# A minibinder for bacterial ribosomal protein uL22

The starting design is a 94-residue minibinder that lays its first helix against bacterial large ribosomal subunit protein uL22. Every structure and outcome here comes from computation, and none has been confirmed by experiment.

Target sequence: MSEQITSAKATAKTVRIAPRKVRLVVDLIRGKHISEAISILKFTPRGASPVVEKVLMSAIANAEHNFDLDVESLYVTEAYVNEGPTMKRYRPRARGSASPINKRTSHITIVVSEKEEA

Starting design: GESYVRLSKAASALLLYLLHAKGLPFIGTPVGNVMIVRYPKSMHKLVEKLAEVARRVDRELERVRDRRERRRILREGMREMRRIIEEYERERRQ

Structure prediction before any mutation:
Amino acid sequence: MSEQITSAKATAKTVRIAPRKVRLVVDLIRGKHISEAISILKFTPRGASPVVEKVLMSAIANAEHNFDLDVESLYVTEAYVNEGPTMKRYRPRARGSASPINKRTSHITIVVSEKEEA
Amino acid sequence: GESYVRLSKAASALLLYLLHAKGLPFIGTPVGNVMIVRYPKSMHKLVEKLAEVARRVDRELERVRDRRERRRILREGMREMRRIIEEYERERRQ
């Protein structure tokens, strides 16, 4: 009757960083063992690195605390970014006009699993 | 200065995860199938203790396939490592 759970995930929603910029960082850790993924993120000097790092740590914490997974065997088996809502802003201009500024957001998901999918 | 330790990928996962969660400084560099972990010299005693536990856990898990027993081994090891970090943080605040 027990389900065998071998993965855990975490998602950060509505992160104020464009999806393309987040994907540059997420792509670096996809498929990596978590020890390597943690190390890569610490040395990646991009604006998205801290938030991806936070999502990774949350996924590992979920694996440890909620599912009792074998933390030392975890790999980043899925890492992806979905587009979140676009936030519209207006830059004030002379003569009382405003021009729109579109601020894209991202939903970031990281899945860690006890074994690497081939 | 700095000190370093060499750990298997598996053992380093335990160490790096816990050090990162506590905001403690380190630099991890993968070399082949091991991780070279560098850290401030002042943390040497802490890291030696943590590495010893992480290596023991890694060795024990290599011999055990039963999920319930692996869970027990890992939980006890992680608890021990957390206790070591808490003691270090308490001493540092004094």

Target residues are always identified as such; all others belong to the binder. Along helix 1, S12 hydrogen-bonds to target S35, A13 rests against target I34 and E72, and Y17 and H20 cover a hydrophobic patch made of target I38, M57 and I60. F26, in the following loop, meets target I38 and K42. Helix 3 pairs R70, R75 and R82 with target D70, D68 and E64, respectively, while D58 in helix 2 lies near target E72.

Each variant is made from the best design so far, the incumbent, and compared with it.

1. What does F26I/G28M do to the loop and the adjoining strand? Result: Predicted affinity falls sharply. Beforehand, F26 lies against target I38 and K42, and G28 only grazes target S39 and F43. The variant cannot be placed reliably, so its contacts are unknown. Losing the aromatic ring could be responsible, as could adding bulk at the glycine.

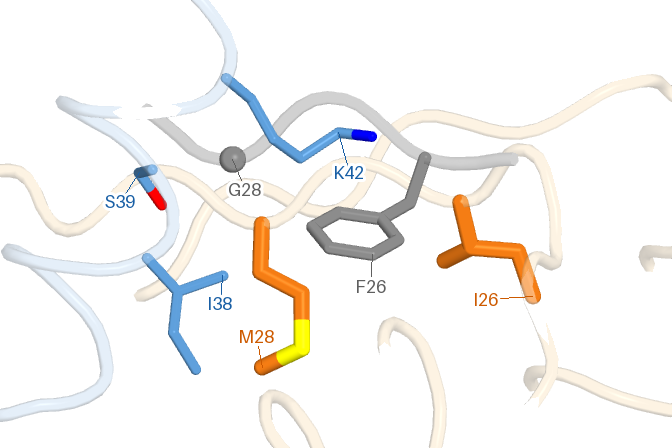
F26I/G28M laid onto the earlier design's pose, with old side chains gray, new ones orange, and target I38, S39 and K42 blue. The close-ups each come from a single predicted structure, whose polar contacts are dashed; the description keeps to bonds found in a majority of the models.

2. How does K9Y/R82M, which removes a positive charge from each of helices 1 and 3, fare? Result: The variant is predicted to bind much more weakly. Y9 touches target H33 as the lysine does, but M82 gives up the salt bridge to target E64 and finds no lasting partner. That lost charge pair is the likelier cause, although the mutations are not separated.

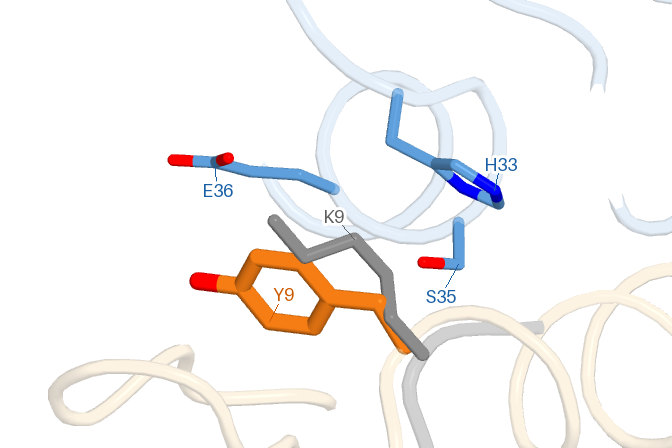
K9Y with target H33, S35 and E36.

3. What if the same tyrosine comes with a different partner, in K9Y/L74M? Result: The pair is predicted to be tolerated, with no clear gain, and the starting design remains the incumbent. Y9 keeps target H33 and adds a backbone hydrogen bond with target S35. In helix 3, M74 retains target D70 and V71 and also reaches target E72. Since Y9 can be accommodated, suspicion in variant 2 falls more heavily on R82M.

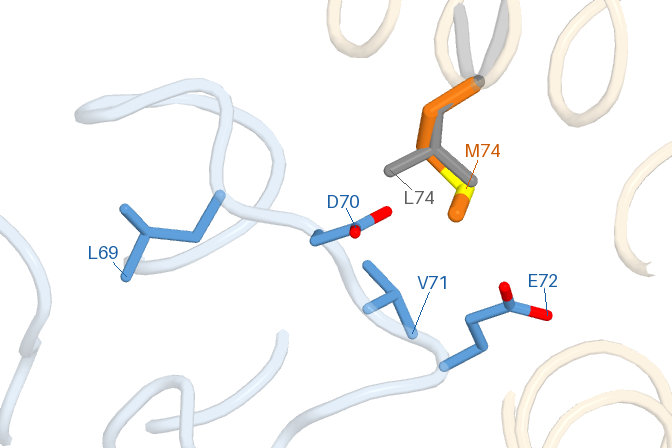
L74M with target L69, D70, V71 and E72.

4. How does helix 1 respond to two amide side chains, in A10N/S12Q? Result: They are expected to hurt badly. In the incumbent, A10 sits against target E72 and S12 hydrogen-bonds to target S35; the variant yields no dependable binding arrangement. Both replacements are larger, so crowding where the helix runs close to the target is plausible.

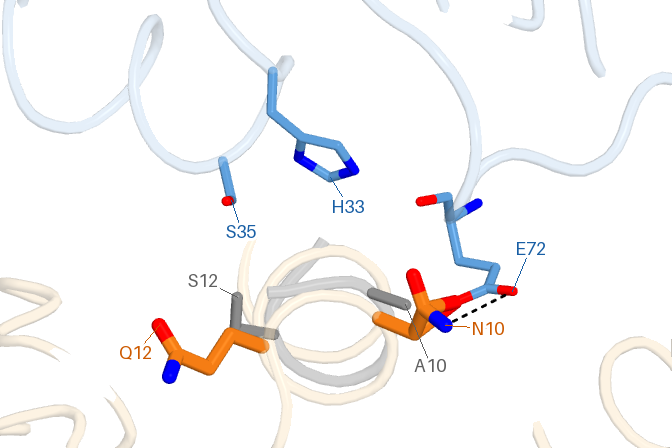
A10N/S12Q with target H33, S35 and E72.

5. What happens when F26E puts an acid in the loop? Result: The mutation is predicted to destabilize the complex severely. E26 forms a salt bridge with target K42 but loses target I38. H20 also loses that isoleucine, and S12 its hydrogen bond to target S35. An added charge pair apparently cannot repay the loss of hydrophobic cover, a reading that also fits the smaller isoleucine of variant 1.

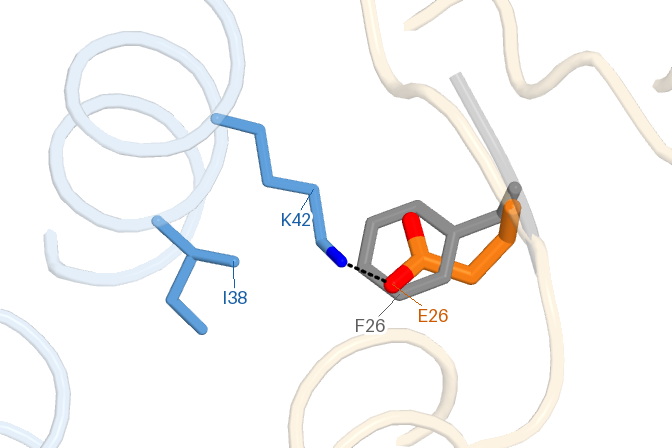
F26E with target I38 and K42.

6. What follows from A11P/R71Y, in helices 1 and 3? Result: Predicted affinity drops steeply. Originally A11 just brushes target E72 and R71 leans on target D68; afterwards the binder's position is uncertain. Proline lacks the backbone NH that a helix uses for hydrogen bonding, and tyrosine removes a positive charge beside an acidic loop, so either could contribute.

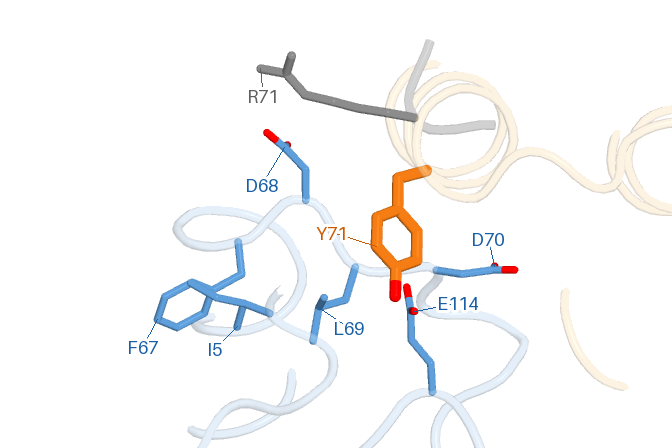
R71Y laid onto the earlier design's pose, near target F67, D68, L69 and D70.

7. What about the conservative pair A10S/K22R in helix 1? Result: It is expected to help, and this variant becomes the incumbent. S10 touches target E72 just as alanine does, and neither lysine nor arginine at position 22 engages the target consistently. Elsewhere, M78 comes into contact with target E64 and V71. The contacts at the mutated positions do not explain the gain, and neither mutation can take sole credit.

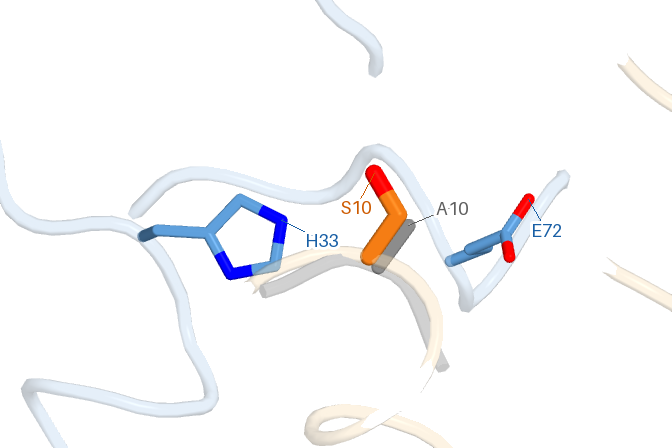
A10S with target H33 and E72.

8. How does A13I, a larger hydrophobic residue in the middle of helix 1, affect the fit? Result: It is predicted to be highly damaging. The methyl group of A13 lies directly against target I34, and with isoleucine no trustworthy complex emerges. The space probably fits little more than alanine, so a branched side chain would hold the helix away.

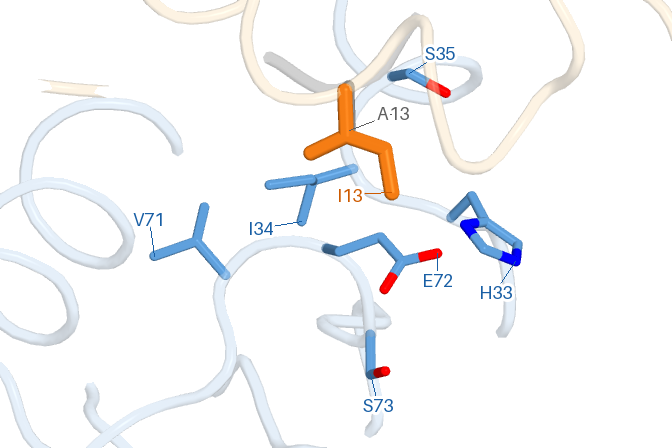
A13I with target H33, I34, S35, V71 and E72.

9. What does L16I/G28F bring to helix 1 and strand 2? Result: Much weaker binding is predicted. The incumbent's L16 contacts target S35 and I38, with G28 at the fringe of the interface, whereas the variant has no well-defined placement. Isoleucine branches closer to the backbone than leucine and may fit poorly, but the added ring at position 28 could also matter.

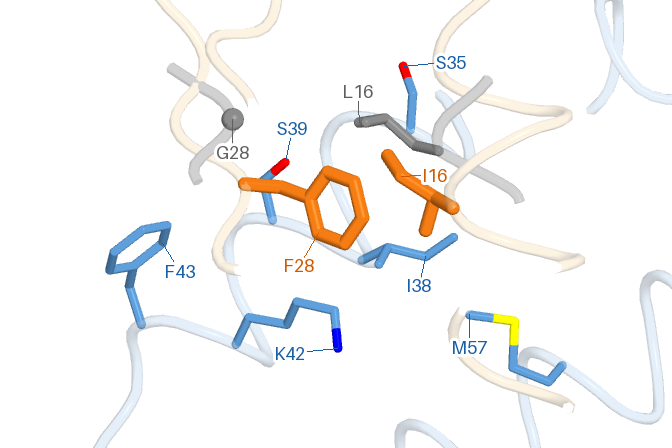
L16I/G28F with target S35, I38, S39, K42 and F43.

10. Where does L16G/R82E leave the design? Result: The pair is predicted to destabilize the complex greatly. No reliable structure is available for reading new contacts, but chemistry suggests two causes. Glycine removes the side chain that meets target S35 and I38 and tends to loosen a helix. Glutamate, meanwhile, replaces the salt-bridge partner of target E64 with another negative charge.

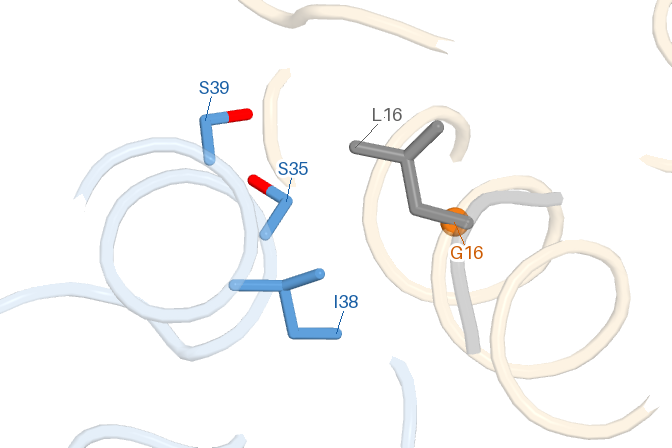
L16G with target S35, I38 and S39.

11. What is the effect of D58V in helix 2? Result: Predicted affinity rises, and D58V joins A10S/K22R in the incumbent. D58 holds a negative charge against target E72, whereas V58 makes no persistent contact with the target. S10 now hydrogen-bonds to the backbone of target E72, A13 regains that residue, and K9 regains target H33, although M78 loses its contacts. Relief of charge repulsion probably lets helix 1 settle into place.

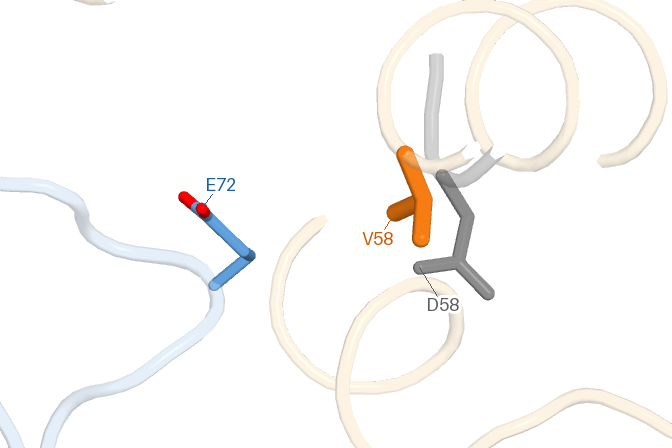
D58V with target E72.

12. How does helix 3 take a polar substitution, L74Q? Result: Predicted affinity is essentially unchanged, so the incumbent keeps its leucine. Q74 preserves the contacts with target D70 and V71 and adds hydrogen bonds to the backbone of target L69 and V71. These bonds may only repay the cost of taking the amide out of water.

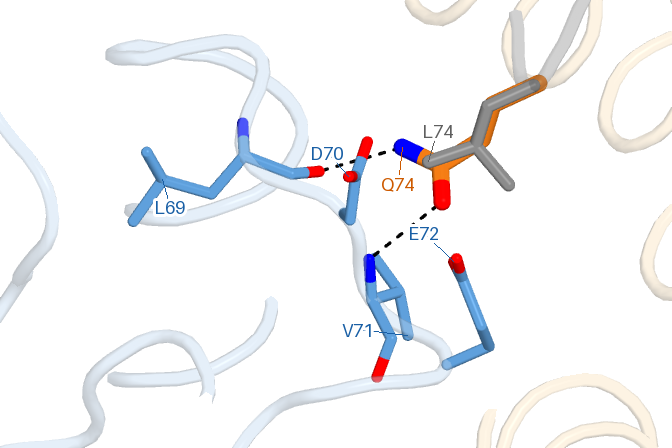
L74Q with target L69, D70, V71 and E72.

13. What comes of R71K/L74I, which preserves charge and hydrophobic character in helix 3? Result: The pair is expected to hurt a great deal. K71 stays against target D68 and adds a hydrogen bond to its backbone, while I74 keeps target D70 but loses target V71. Leucine, methionine and glutamine can all reach that valine, so isoleucine's shape is a reasonable suspect, though R71K may share the blame.

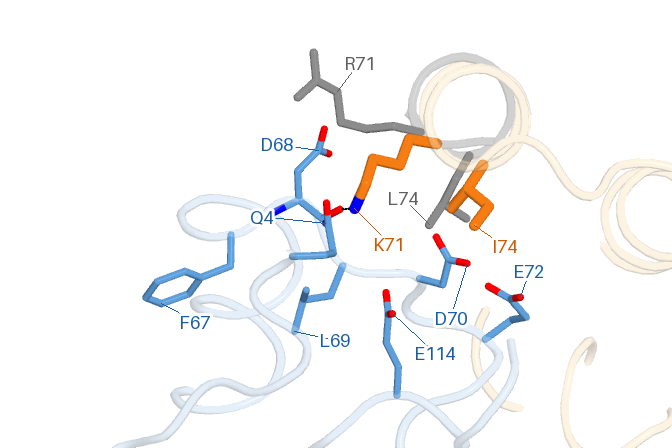
R71K/L74I with target D68, L69, D70 and E72.

14. How does L14F/M78R play out across helices 1 and 3? Result: This variant is predicted to bind far more weakly. F14 retains target E72 but lacks leucine's contact with target V71. R78 forms a salt bridge with target E64, which methionine only skims, yet R82 loses its own bridge to that residue. The S10 hydrogen bond and the contact between L74 and target V71 also disappear. The new charge pair seems merely to replace an existing one while the nearby packing suffers.

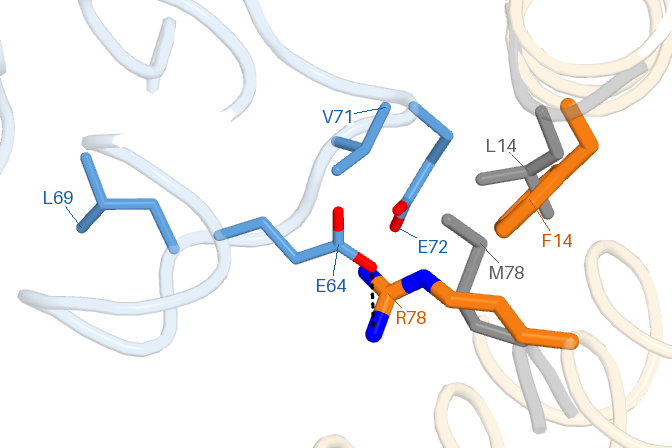
L14F/M78R with target E64, L69, V71 and E72.

15. What does H20Q/R75K change in those same helices? Result: The variant is predicted to bind more tightly, and both mutations pass into the incumbent. Q20 keeps histidine's contacts with target I38, E53 and M57, including the hydrogen bond to the glutamate, and adds one to target K42. K75 preserves the salt bridge with target D68. An amide can donate to an acid while accepting from a lysine, which may explain the gain, but H20Q is not tested alone.

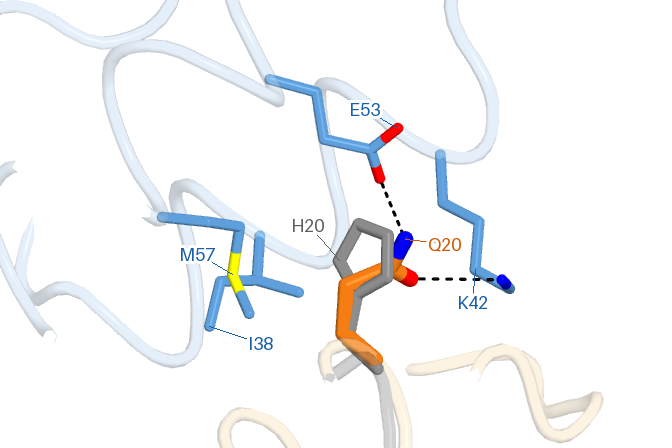
H20Q with target I38, K42, E53 and M57.

16. What happens with L24W, in the loop after helix 1? Result: A large fall in affinity is predicted. L24 makes only glancing contact with target K42, and W24 finds no stable partner. P25 and G28 pick up contacts, but F26 loses target I38 and K42, and Q20 sits less closely against target E53. The bulky ring appears to rearrange the loop at its neighbours' expense.

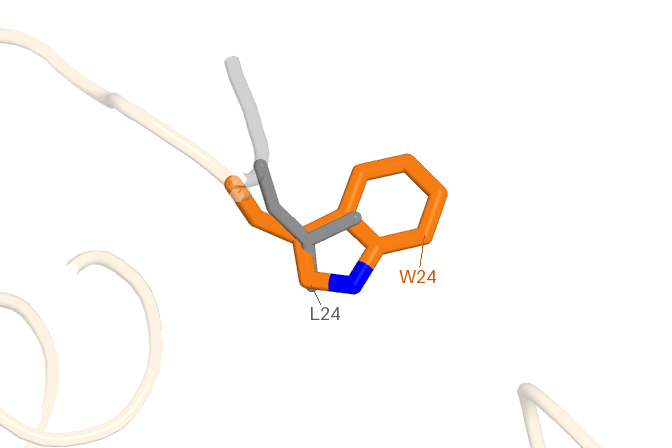
L24W, with no target residue near enough to be drawn.

17. How does G28Y in strand 2 fare on its own? Result: It is predicted to be tolerated, with no real advantage, and is not carried forward. Where glycine hardly reaches the target, Y28 lies against target S35 and S39 and hydrogen-bonds to the former. However, S12 loses its bond to target S35, and L16 and F26 lose target I38, so gains and losses seem to cancel. Bulk at position 28 is therefore a less convincing explanation for variants 1 and 9.

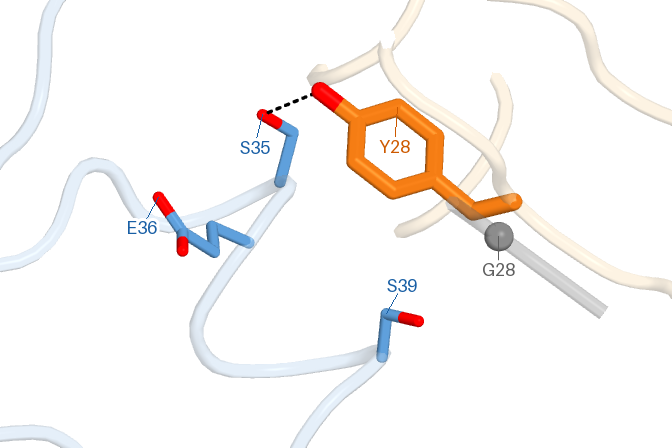
G28Y with target S35, E36 and S39.

18. What does K9I/Q20Y do along helix 1? Result: The pair is predicted to destabilize the complex. I9 maintains the contact with target H33. Y20 still hydrogen-bonds to target E53 and touches target K42 and M57, but loses the hydrogen bond to the lysine and the contact with target I38. The rigid ring may bridge the charged pair less well than glutamine, although a cost from K9I cannot be excluded.

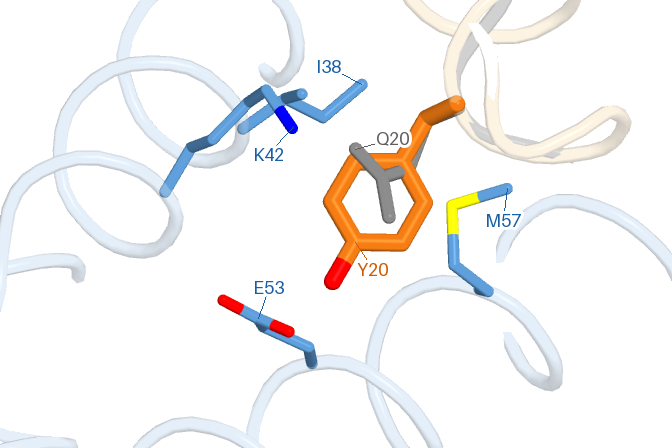
Q20Y with target I38, K42, E53 and M57.

19. What if S10I exchanges a hydroxyl in helix 1 for a branched hydrocarbon? Result: Predicted affinity falls, and the incumbent stands. I10 still touches target E72 but cannot reproduce serine's hydrogen bond to its backbone. L74 loses target V71 as M78 gains it. Both the missing bond and the extra bulk probably count, consistent with variant 4, which also enlarges this position.

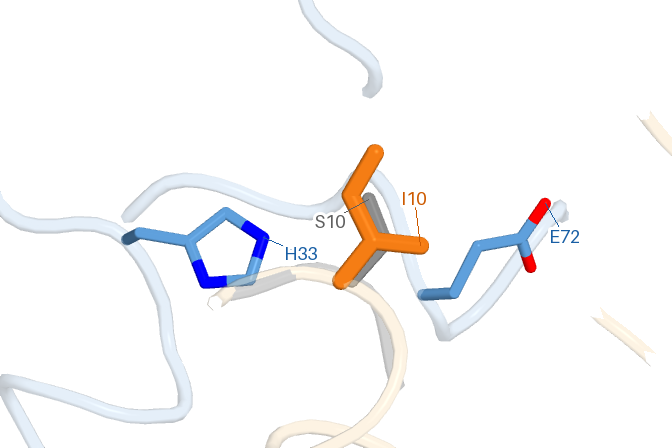
S10I with target H33 and E72.

The best design overall is variant 15, which carries A10S/H20Q/K22R/D58V/R75K and is predicted to bind far more tightly than the starting design. Its interface is modelled with confidence and includes salt bridges from R67 to target D70 and E114.

Final design: GESYVRLSKSASALLLYLLQARGLPFIGTPVGNVMIVRYPKSMHKLVEKLAEVARRVVRELERVRDRRERRRILKEGMREMRRIIEEYERERRQ

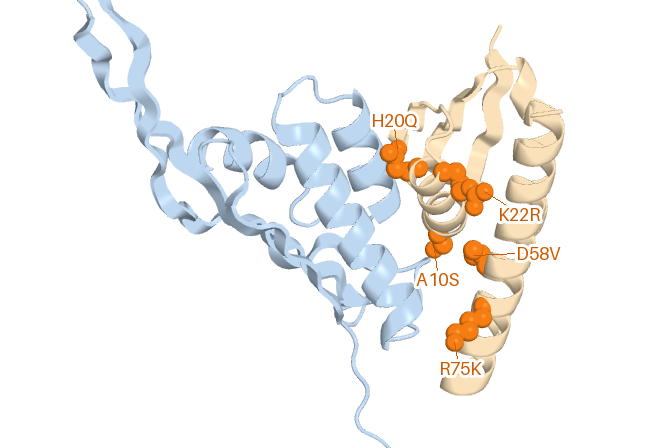
The whole final complex, with the target pale blue, the binder pale orange, and side chains that differ from the start as orange spheres.

What, then, does this target want from a binder? The predictions favor a closely seated helix with small residues facing target I34, S35 and E72: serine at positions 10 and 12, and alanine at 13. They favor keeping L14, L16 and F26 as hydrophobic cover around target V71 and I38, with the most direct evidence for F26. Y17 covers target M57 and I60 but is never varied. At position 20, the preferred design has an amide that links target K42 and E53.

Along the target's acidic stretch from E64 to E72, the predictions favor positive side chains on helix 3, including R82 opposite target E64, and a neutral residue in place of the acid at position 58. Position 74 accepts leucine, methionine or glutamine, each able to reach target V71.

The predictions argue against enlarging the close-fitting residues of helix 1, putting an acid at position 26, or loading position 24 with tryptophan. They also caution against treating isoleucine as interchangeable with leucine, and against gaining a salt bridge at the price of hydrophobic contacts already in place.